# Designing a nanobody against a MazG domain protein

The target was the NTP pyrophosphohydrolase MazG putative catalytic core domain-containing protein from Eubacteriales.

Target sequence: MELVQVYDQYKNINKTLEAFLEKYIETEETMSAQSLQEIFQDTQGGIEKLLNDAAEVQVDCEHENDLKDLKYLMTDTLFLLMDLSNFCAHNEMGRCKMRAINYLGKRKRVEVFGQ

Starting nanobody, numbered sequentially: ELQLVESGGGLVQAGGSLTVSCAASGRSLTSYAPGWSRQAPGKERELVAVIYLDDSTAYADTVKGRFTISRDNAKNTLYLQMNSLKPEDTAMYYCAAYAATDDGEFYWGQGTQVTVSG

All structures and binding effects described here were predicted, not measured.

## 1. Ser56Asp/Ala100Leu

The binder's CDR2 Ser56 hydrogen-bonded to target Lys71, while CDR3 Ala100 had no lasting contact. Carrying Ser56Asp/Ala100Leu, the modelled complex appeared more stable than the starting one, making this variant the incumbent, the best design so far. Asp56 formed salt bridges with target Lys68 and Lys71, and Leu100 grazed target Asn52. Charge pairing probably helped, although neither mutation was tested alone.

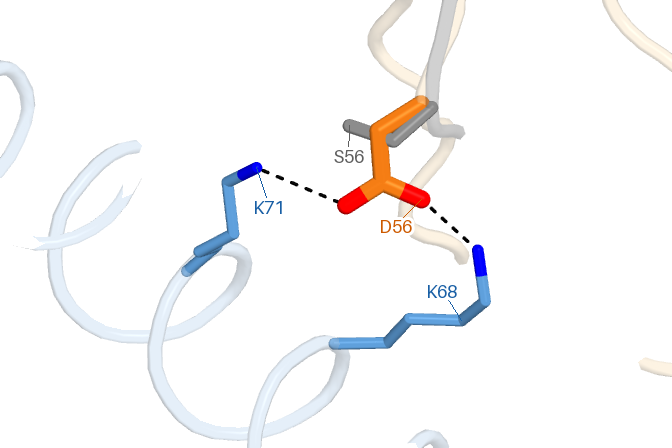
Ser56Asp, with the old side chain gray, the new one orange, and target Lys68 and Lys71 blue. In every panel, a dashed line is a polar contact in that particular model; some don't hold up in repeat predictions, and the text doesn't count them.

## 2. Ala58Phe/Leu100Glu

CDR2 Ala58 rested against target Tyr72, and Leu100 brushed target Asn52. As a result of Ala58Phe/Leu100Glu, predicted affinity decreased sharply. No reliable binding geometry emerged. Phenylalanine may have crowded the tyrosine, or glutamate may have been repelled by nearby target Glu48.

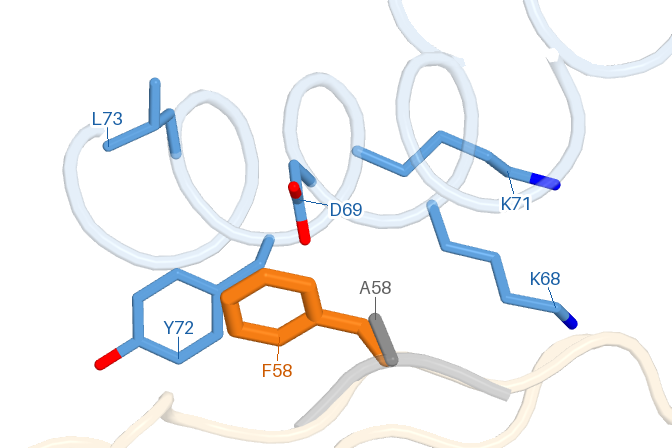
Ala58Phe laid onto the earlier design's pose, near target Lys68, Asp69, Lys71 and Tyr72.

## 3. Asp56Trp/Phe106Ile

Binder Asp56 paired with target Lys68 and Lys71, and CDR3 Phe106 lay against target Met82. The thing to know about Asp56Trp/Phe106Ile is that it greatly weakened the predicted interaction. The binder could not be placed confidently. Losing either the charge or the phenyl ring could have been responsible.

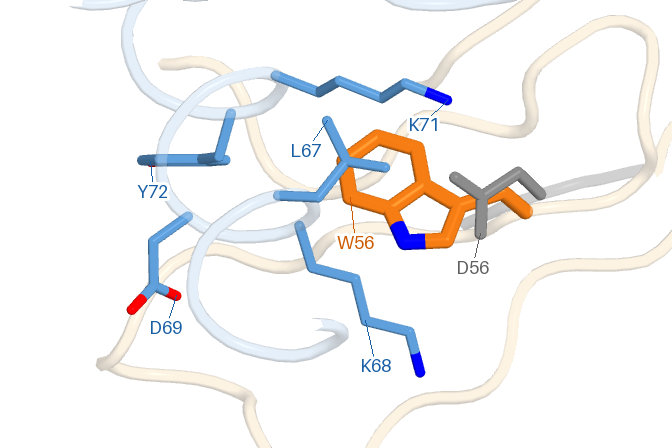
Asp56Trp near target Lys68, Asp69, Lys71 and Tyr72.

## 4. Tyr52Gln/Leu100Gln

CDR2 Tyr52 leaned on target Lys71 and hydrogen-bonded to its backbone and to target Thr75; Leu100 skimmed target Asn52. Predicted binding of the Tyr52Gln/Leu100Gln variant was weaker than the incumbent's. Its pose was uncertain, but flexible glutamine plausibly made a poor substitute for tyrosine's rigid ring.

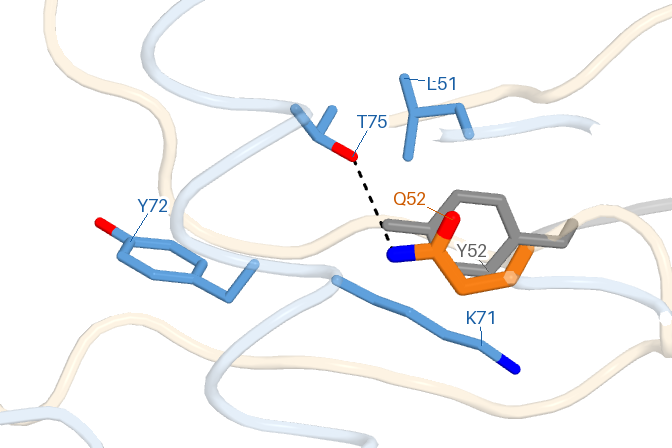
Tyr52Gln beside target Leu51, Lys71, Tyr72 and Thr75.

## 5. Asp56Thr

Only binder Asp56, the partner of target Lys68 and Lys71, changed here. For the Asp56Thr variant, computed affinity declined steeply. No dependable pose was found. Neutral threonine cannot form salt bridges, so the result suggested that the carboxylate mattered.

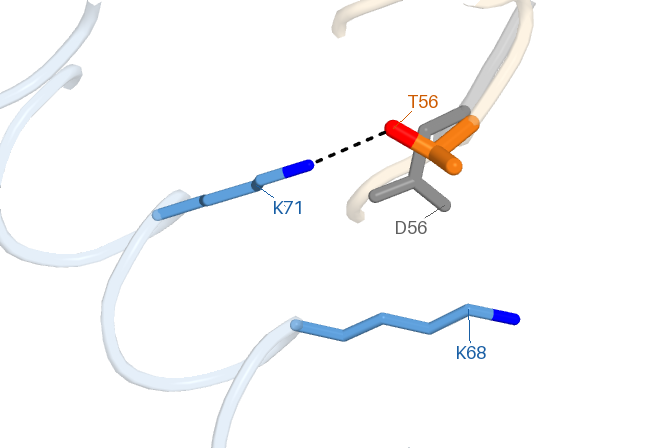
Asp56Thr with target Lys68 and Lys71.

## 6. Tyr52Trp/Ala99Arg

Binder Tyr52 hydrogen-bonded to target Thr75 and the Lys71 backbone, whereas CDR3 Ala99 had no consistent partner. Carrying Tyr52Trp/Ala99Arg, the modelled complex appeared less stable than the incumbent. Trp52 still pressed against target Lys71 but lacked the hydrogen bonds, a likely source of the loss. Binder Arg99 found no steady contact.

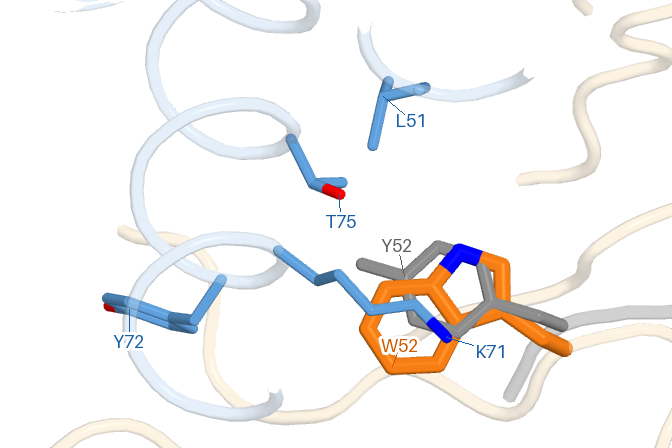
Tyr52Trp among target Leu51, Lys71, Tyr72 and Thr75.

## 7. Thr57Tyr/Tyr98Phe

CDR2 Thr57 made a backbone hydrogen bond to target Lys68, and CDR3 Tyr98 touched target Leu78 and Met82. As a result of Thr57Tyr/Tyr98Phe, predicted affinity increased, and both mutations were kept. Tyr57 lay against target Lys68, Phe98 met target Thr75, Leu78 and Phe79, and Leu100 settled onto target Asn52. Removing the hydroxyl at 98 may have suited that largely nonpolar patch, though Tyr57 could equally have contributed.

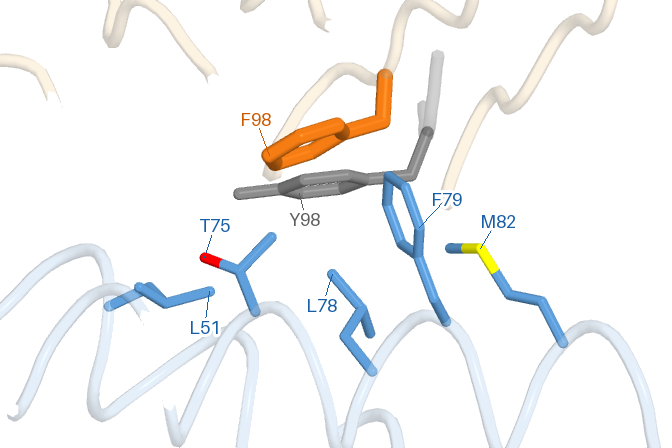
Tyr98Phe with target Leu51, Thr75, Leu78, Phe79 and Met82.

## 8. Ala58Asn

Binder Ala58 sat against target Tyr72. The point about Ala58Asn is that it severely weakened the predicted interaction. No convincing pose remained. The site probably had little tolerance for a larger, polar side chain.

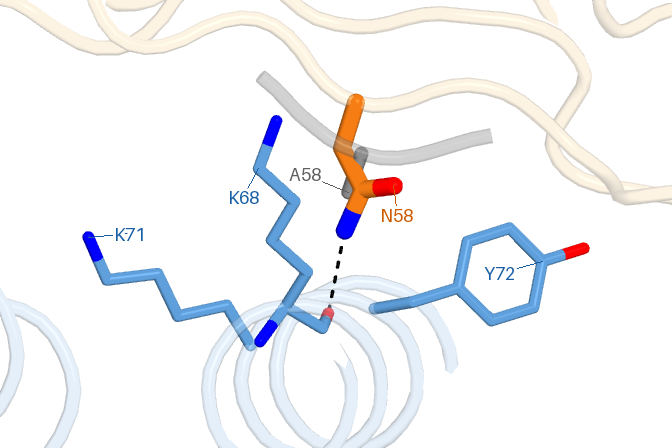
Ala58Asn near target Lys68, Lys71 and Tyr72.

## 9. Tyr57Glu/Ala58Trp

Binder Tyr57 and Ala58 contacted target Lys68 and Tyr72, respectively. The Tyr57Glu/Ala58Trp variant's computed binding was far weaker than the incumbent's, and its placement was unresolved. Glutamate might attract the lysine, but lost tyrosine packing or excess bulk at 58 could have outweighed that.

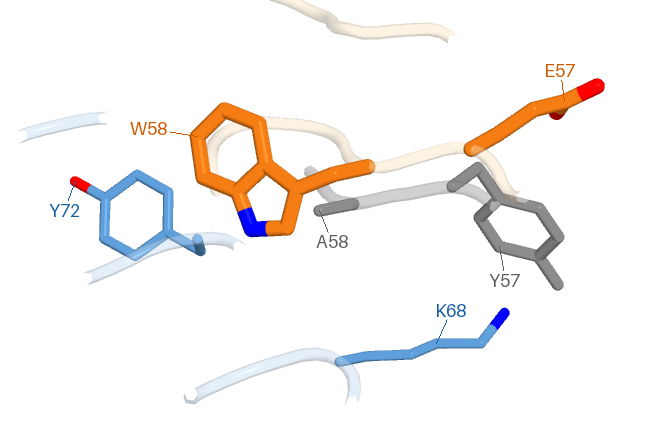
Tyr57Glu/Ala58Trp beside target Lys68 and Tyr72.

## 10. Ser28Thr/Tyr52Trp

CDR1 Ser28 had no regular contact, while Tyr52 engaged target Lys71 and Thr75. For the Ser28Thr/Tyr52Trp variant, predicted affinity declined greatly, with no trustworthy pose. Losing tyrosine's hydroxyl was again a plausible cause, but the contacts did not explain why the drop exceeded that of variant 6.

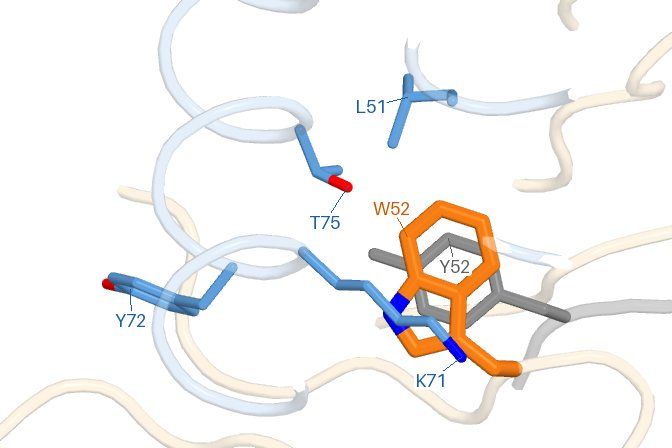
Tyr52Trp with target Leu51, Lys71, Tyr72 and Thr75.

## 11. Tyr57Trp/Tyr59Trp

In CDR2, Tyr57 rested on target Lys68 and Tyr59 just reached target Tyr72. Carrying Tyr57Trp/Tyr59Trp, the modelled complex appeared much less stable than the incumbent. Trp57 made a backbone hydrogen bond to that lysine in place of packing, and Trp59 remained peripheral. The larger rings may have fitted poorly, though these modest contact changes hardly explained the size of the loss.

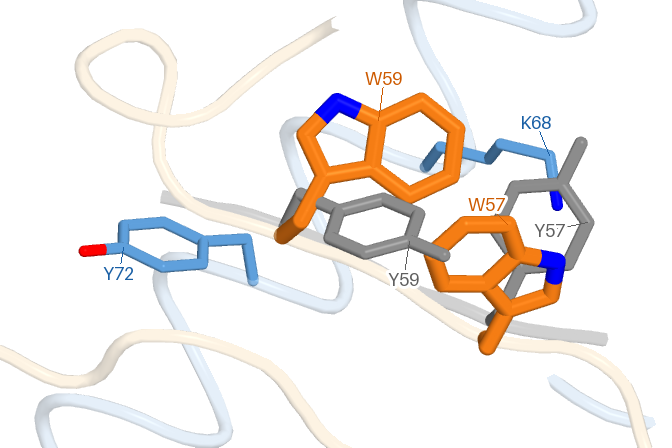
Tyr57Trp/Tyr59Trp near target Lys68 and Tyr72.

## 12. Tyr52Trp/Tyr57Thr

Binder Tyr52 held target Lys71 and Thr75, and Tyr57 adjoined target Lys68. As a result of Tyr52Trp/Tyr57Thr, expected affinity decreased sharply. Trp52 kept its packing without the hydrogen bonds, and Thr57 scarcely reached target Lys68. These losses apparently outweighed new packing by Asp56 against target Lys68 and by Phe98 against target Leu51.

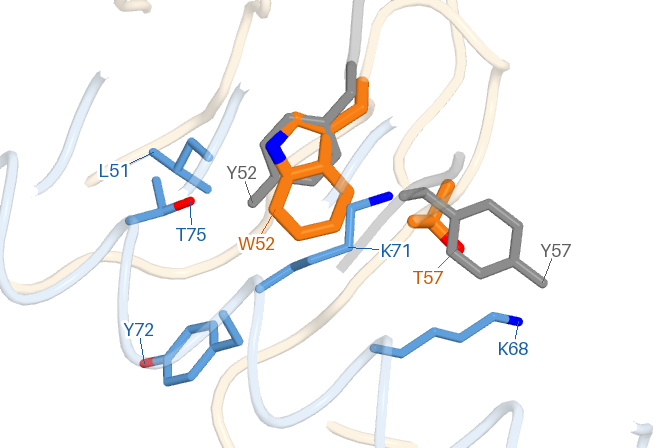
Tyr52Trp/Tyr57Thr with target Lys68, Lys71, Tyr72 and Thr75.

## 13. Asp56Glu/Tyr57Thr

Binder Asp56 bridged target Lys68 and Lys71, with Tyr57 lying against the former. The thing to know about Asp56Glu/Tyr57Thr is that it greatly weakened the computed interaction. The pose was indeterminate. Glutamate preserved the charge, so its extra length or the missing tyrosine ring was the likelier problem.

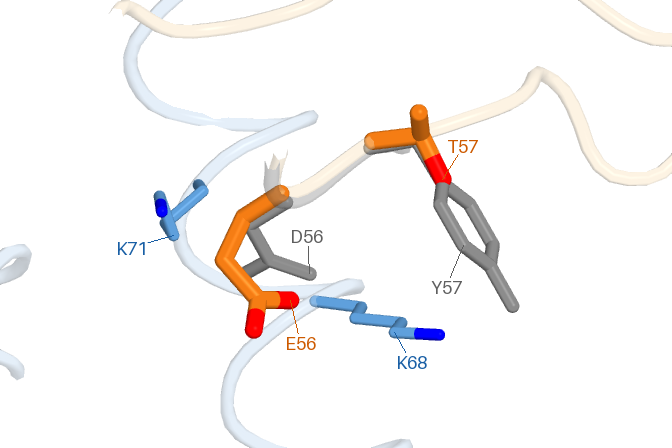
Asp56Glu/Tyr57Thr beside target Lys68 and Lys71.

## 14. Asp54Thr/Asp56Asn

CDR2 Asp54 formed a salt bridge with target Lys71, as did Asp56, which also reached target Lys68. Predicted binding of the Asp54Thr/Asp56Asn variant was far weaker than the incumbent's. No clear arrangement emerged, but neutralizing both aspartates presumably removed much of the loop's attraction to the lysines.

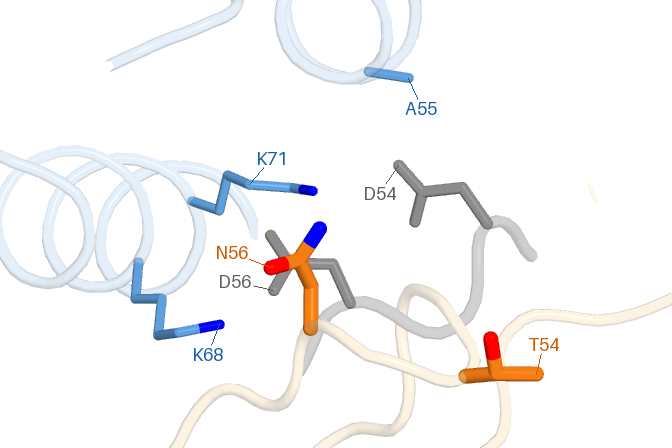
Asp54Thr/Asp56Asn laid onto the earlier design's pose, with target Ala55, Lys68 and Lys71.

## 15. Tyr52Phe/Leu53Val

Binder Tyr52 hydrogen-bonded to target Thr75 and the Lys71 backbone; its neighbor Leu53 had no persistent contact. For the Tyr52Phe/Leu53Val variant, computed affinity declined steeply, and the pose became unreliable. Phenylalanine's lack of a hydroxyl offered one explanation, although valine might also have altered the loop.

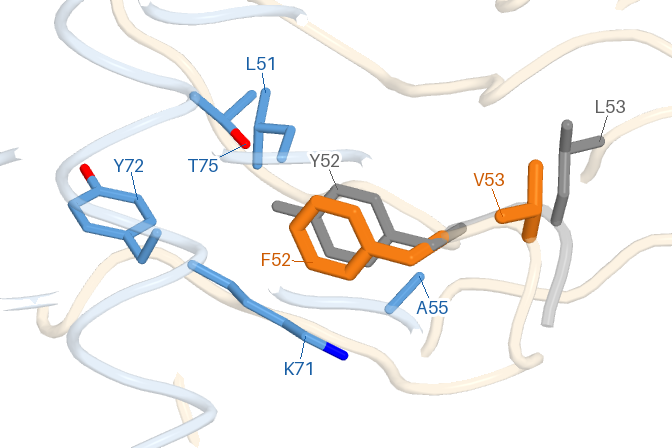
Tyr52Phe/Leu53Val near target Leu51, Ala55, Lys71 and Thr75.

## 16. Asp54Asn/Gly104Leu

Binder Asp54 paired with target Lys71, and CDR3 Gly104 lightly touched target Gln44 and Glu48. Carrying Asp54Asn/Gly104Leu, the modelled complex appeared more stable than the incumbent, and both mutations were retained. Asn54 only grazed target Ala55 and Lys71, while Leu104 nestled against target Gln44, Leu78 and Met82. Added nonpolar packing probably outweighed the lost salt bridge, which also suggested that position 56 had mattered more in variant 14.

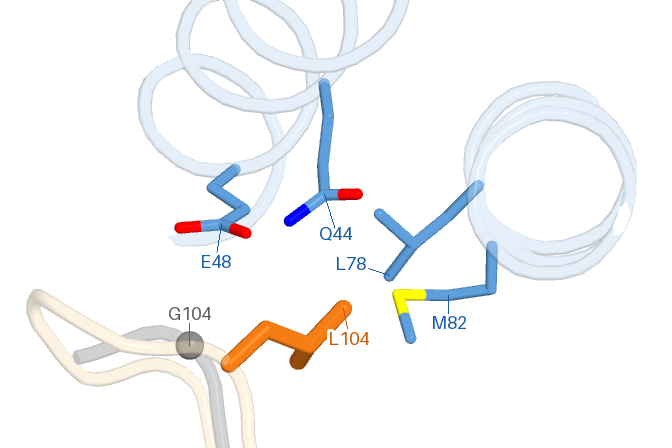
Gly104Leu among target Gln44, Glu48, Leu78 and Met82.

## 17. Ala33Thr

CDR1 Ala33 made no sustained contact with the target. As a result of Ala33Thr, predicted affinity increased, and this variant became the incumbent. Thr33 had no steady partner either. However, framework Glu44 left target Asn102 and Lys106, gaining packing against target Phe87 and Met98 and a salt bridge with target Arg95. The effect may have been indirect; the contacts did not reveal how it arose.

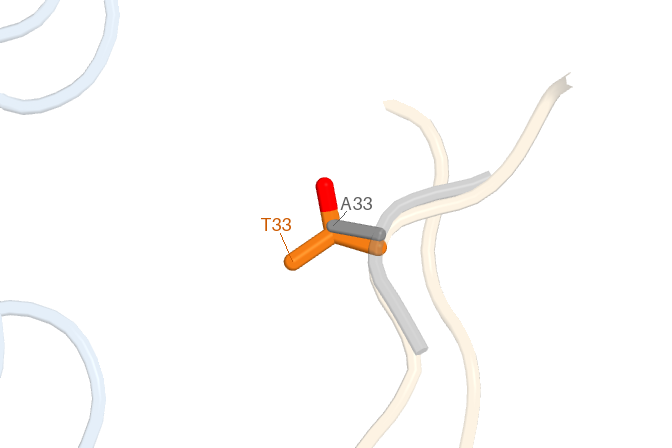
Ala33Thr, with no target residue close enough to draw.

## What this target wants from a binder

The best design was variant 17, carrying Ala33Thr/Asp54Asn/Ser56Asp/Thr57Tyr/Tyr98Phe/Ala100Leu/Gly104Leu. Its interface was confidently modelled, and its predicted binding was far stronger than the starting design's.

Final sequence: ELQLVESGGGLVQAGGSLTVSCAASGRSLTSYTPGWSRQAPGKERELVAVIYLNDDYAYADTVKGRFTISRDNAKNTLYLQMNSLKPEDTAMYYCAAFALTDDLEFYWGQGTQVTVSG

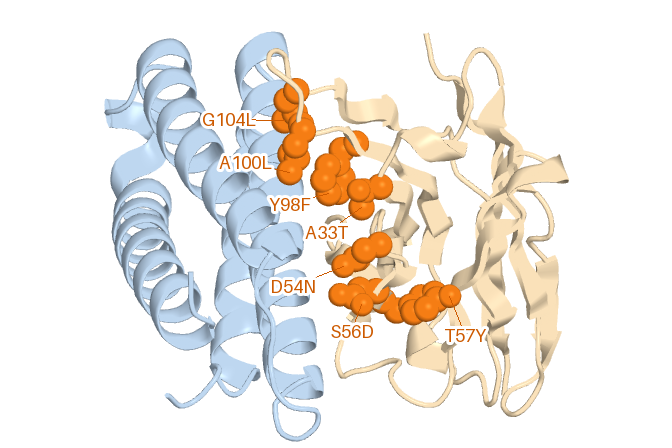
The final complex, with the target pale blue, the binder pale orange, and side chains that differ from the start as orange spheres.

Against this mostly helical site, the predictions favored a specific CDR2: tyrosine at 52 to hydrogen-bond with target Thr75 and the Lys71 backbone, aspartate at 56 to pair with target Lys71, and a small alanine at 58 against target Tyr72. Tyrosine also seemed preferred at 57, although it was never tested alone.

In CDR3, they favored nonpolar side chains. Ala96, Phe98 and Phe106 covered the patch around target Leu78, Phe79 and Met82, while Leu100 and Leu104 extended the contact toward target Leu51 and Gln44. The framework contributed too: Leu47 and Trp108 met target Phe79, and Glu44, Arg45 and Lys64 paired with target Arg95, Asp83 and Asp69, respectively. Threonine was favored at binder position 33 without direct contact.

The predictions argued most clearly against replacing binder Asp56 with a neutral residue or giving position 58 a larger, polar side chain. Every variant that replaced Tyr52 or Tyr57, or put an aromatic ring at 58, also fared worse, though always alongside another mutation.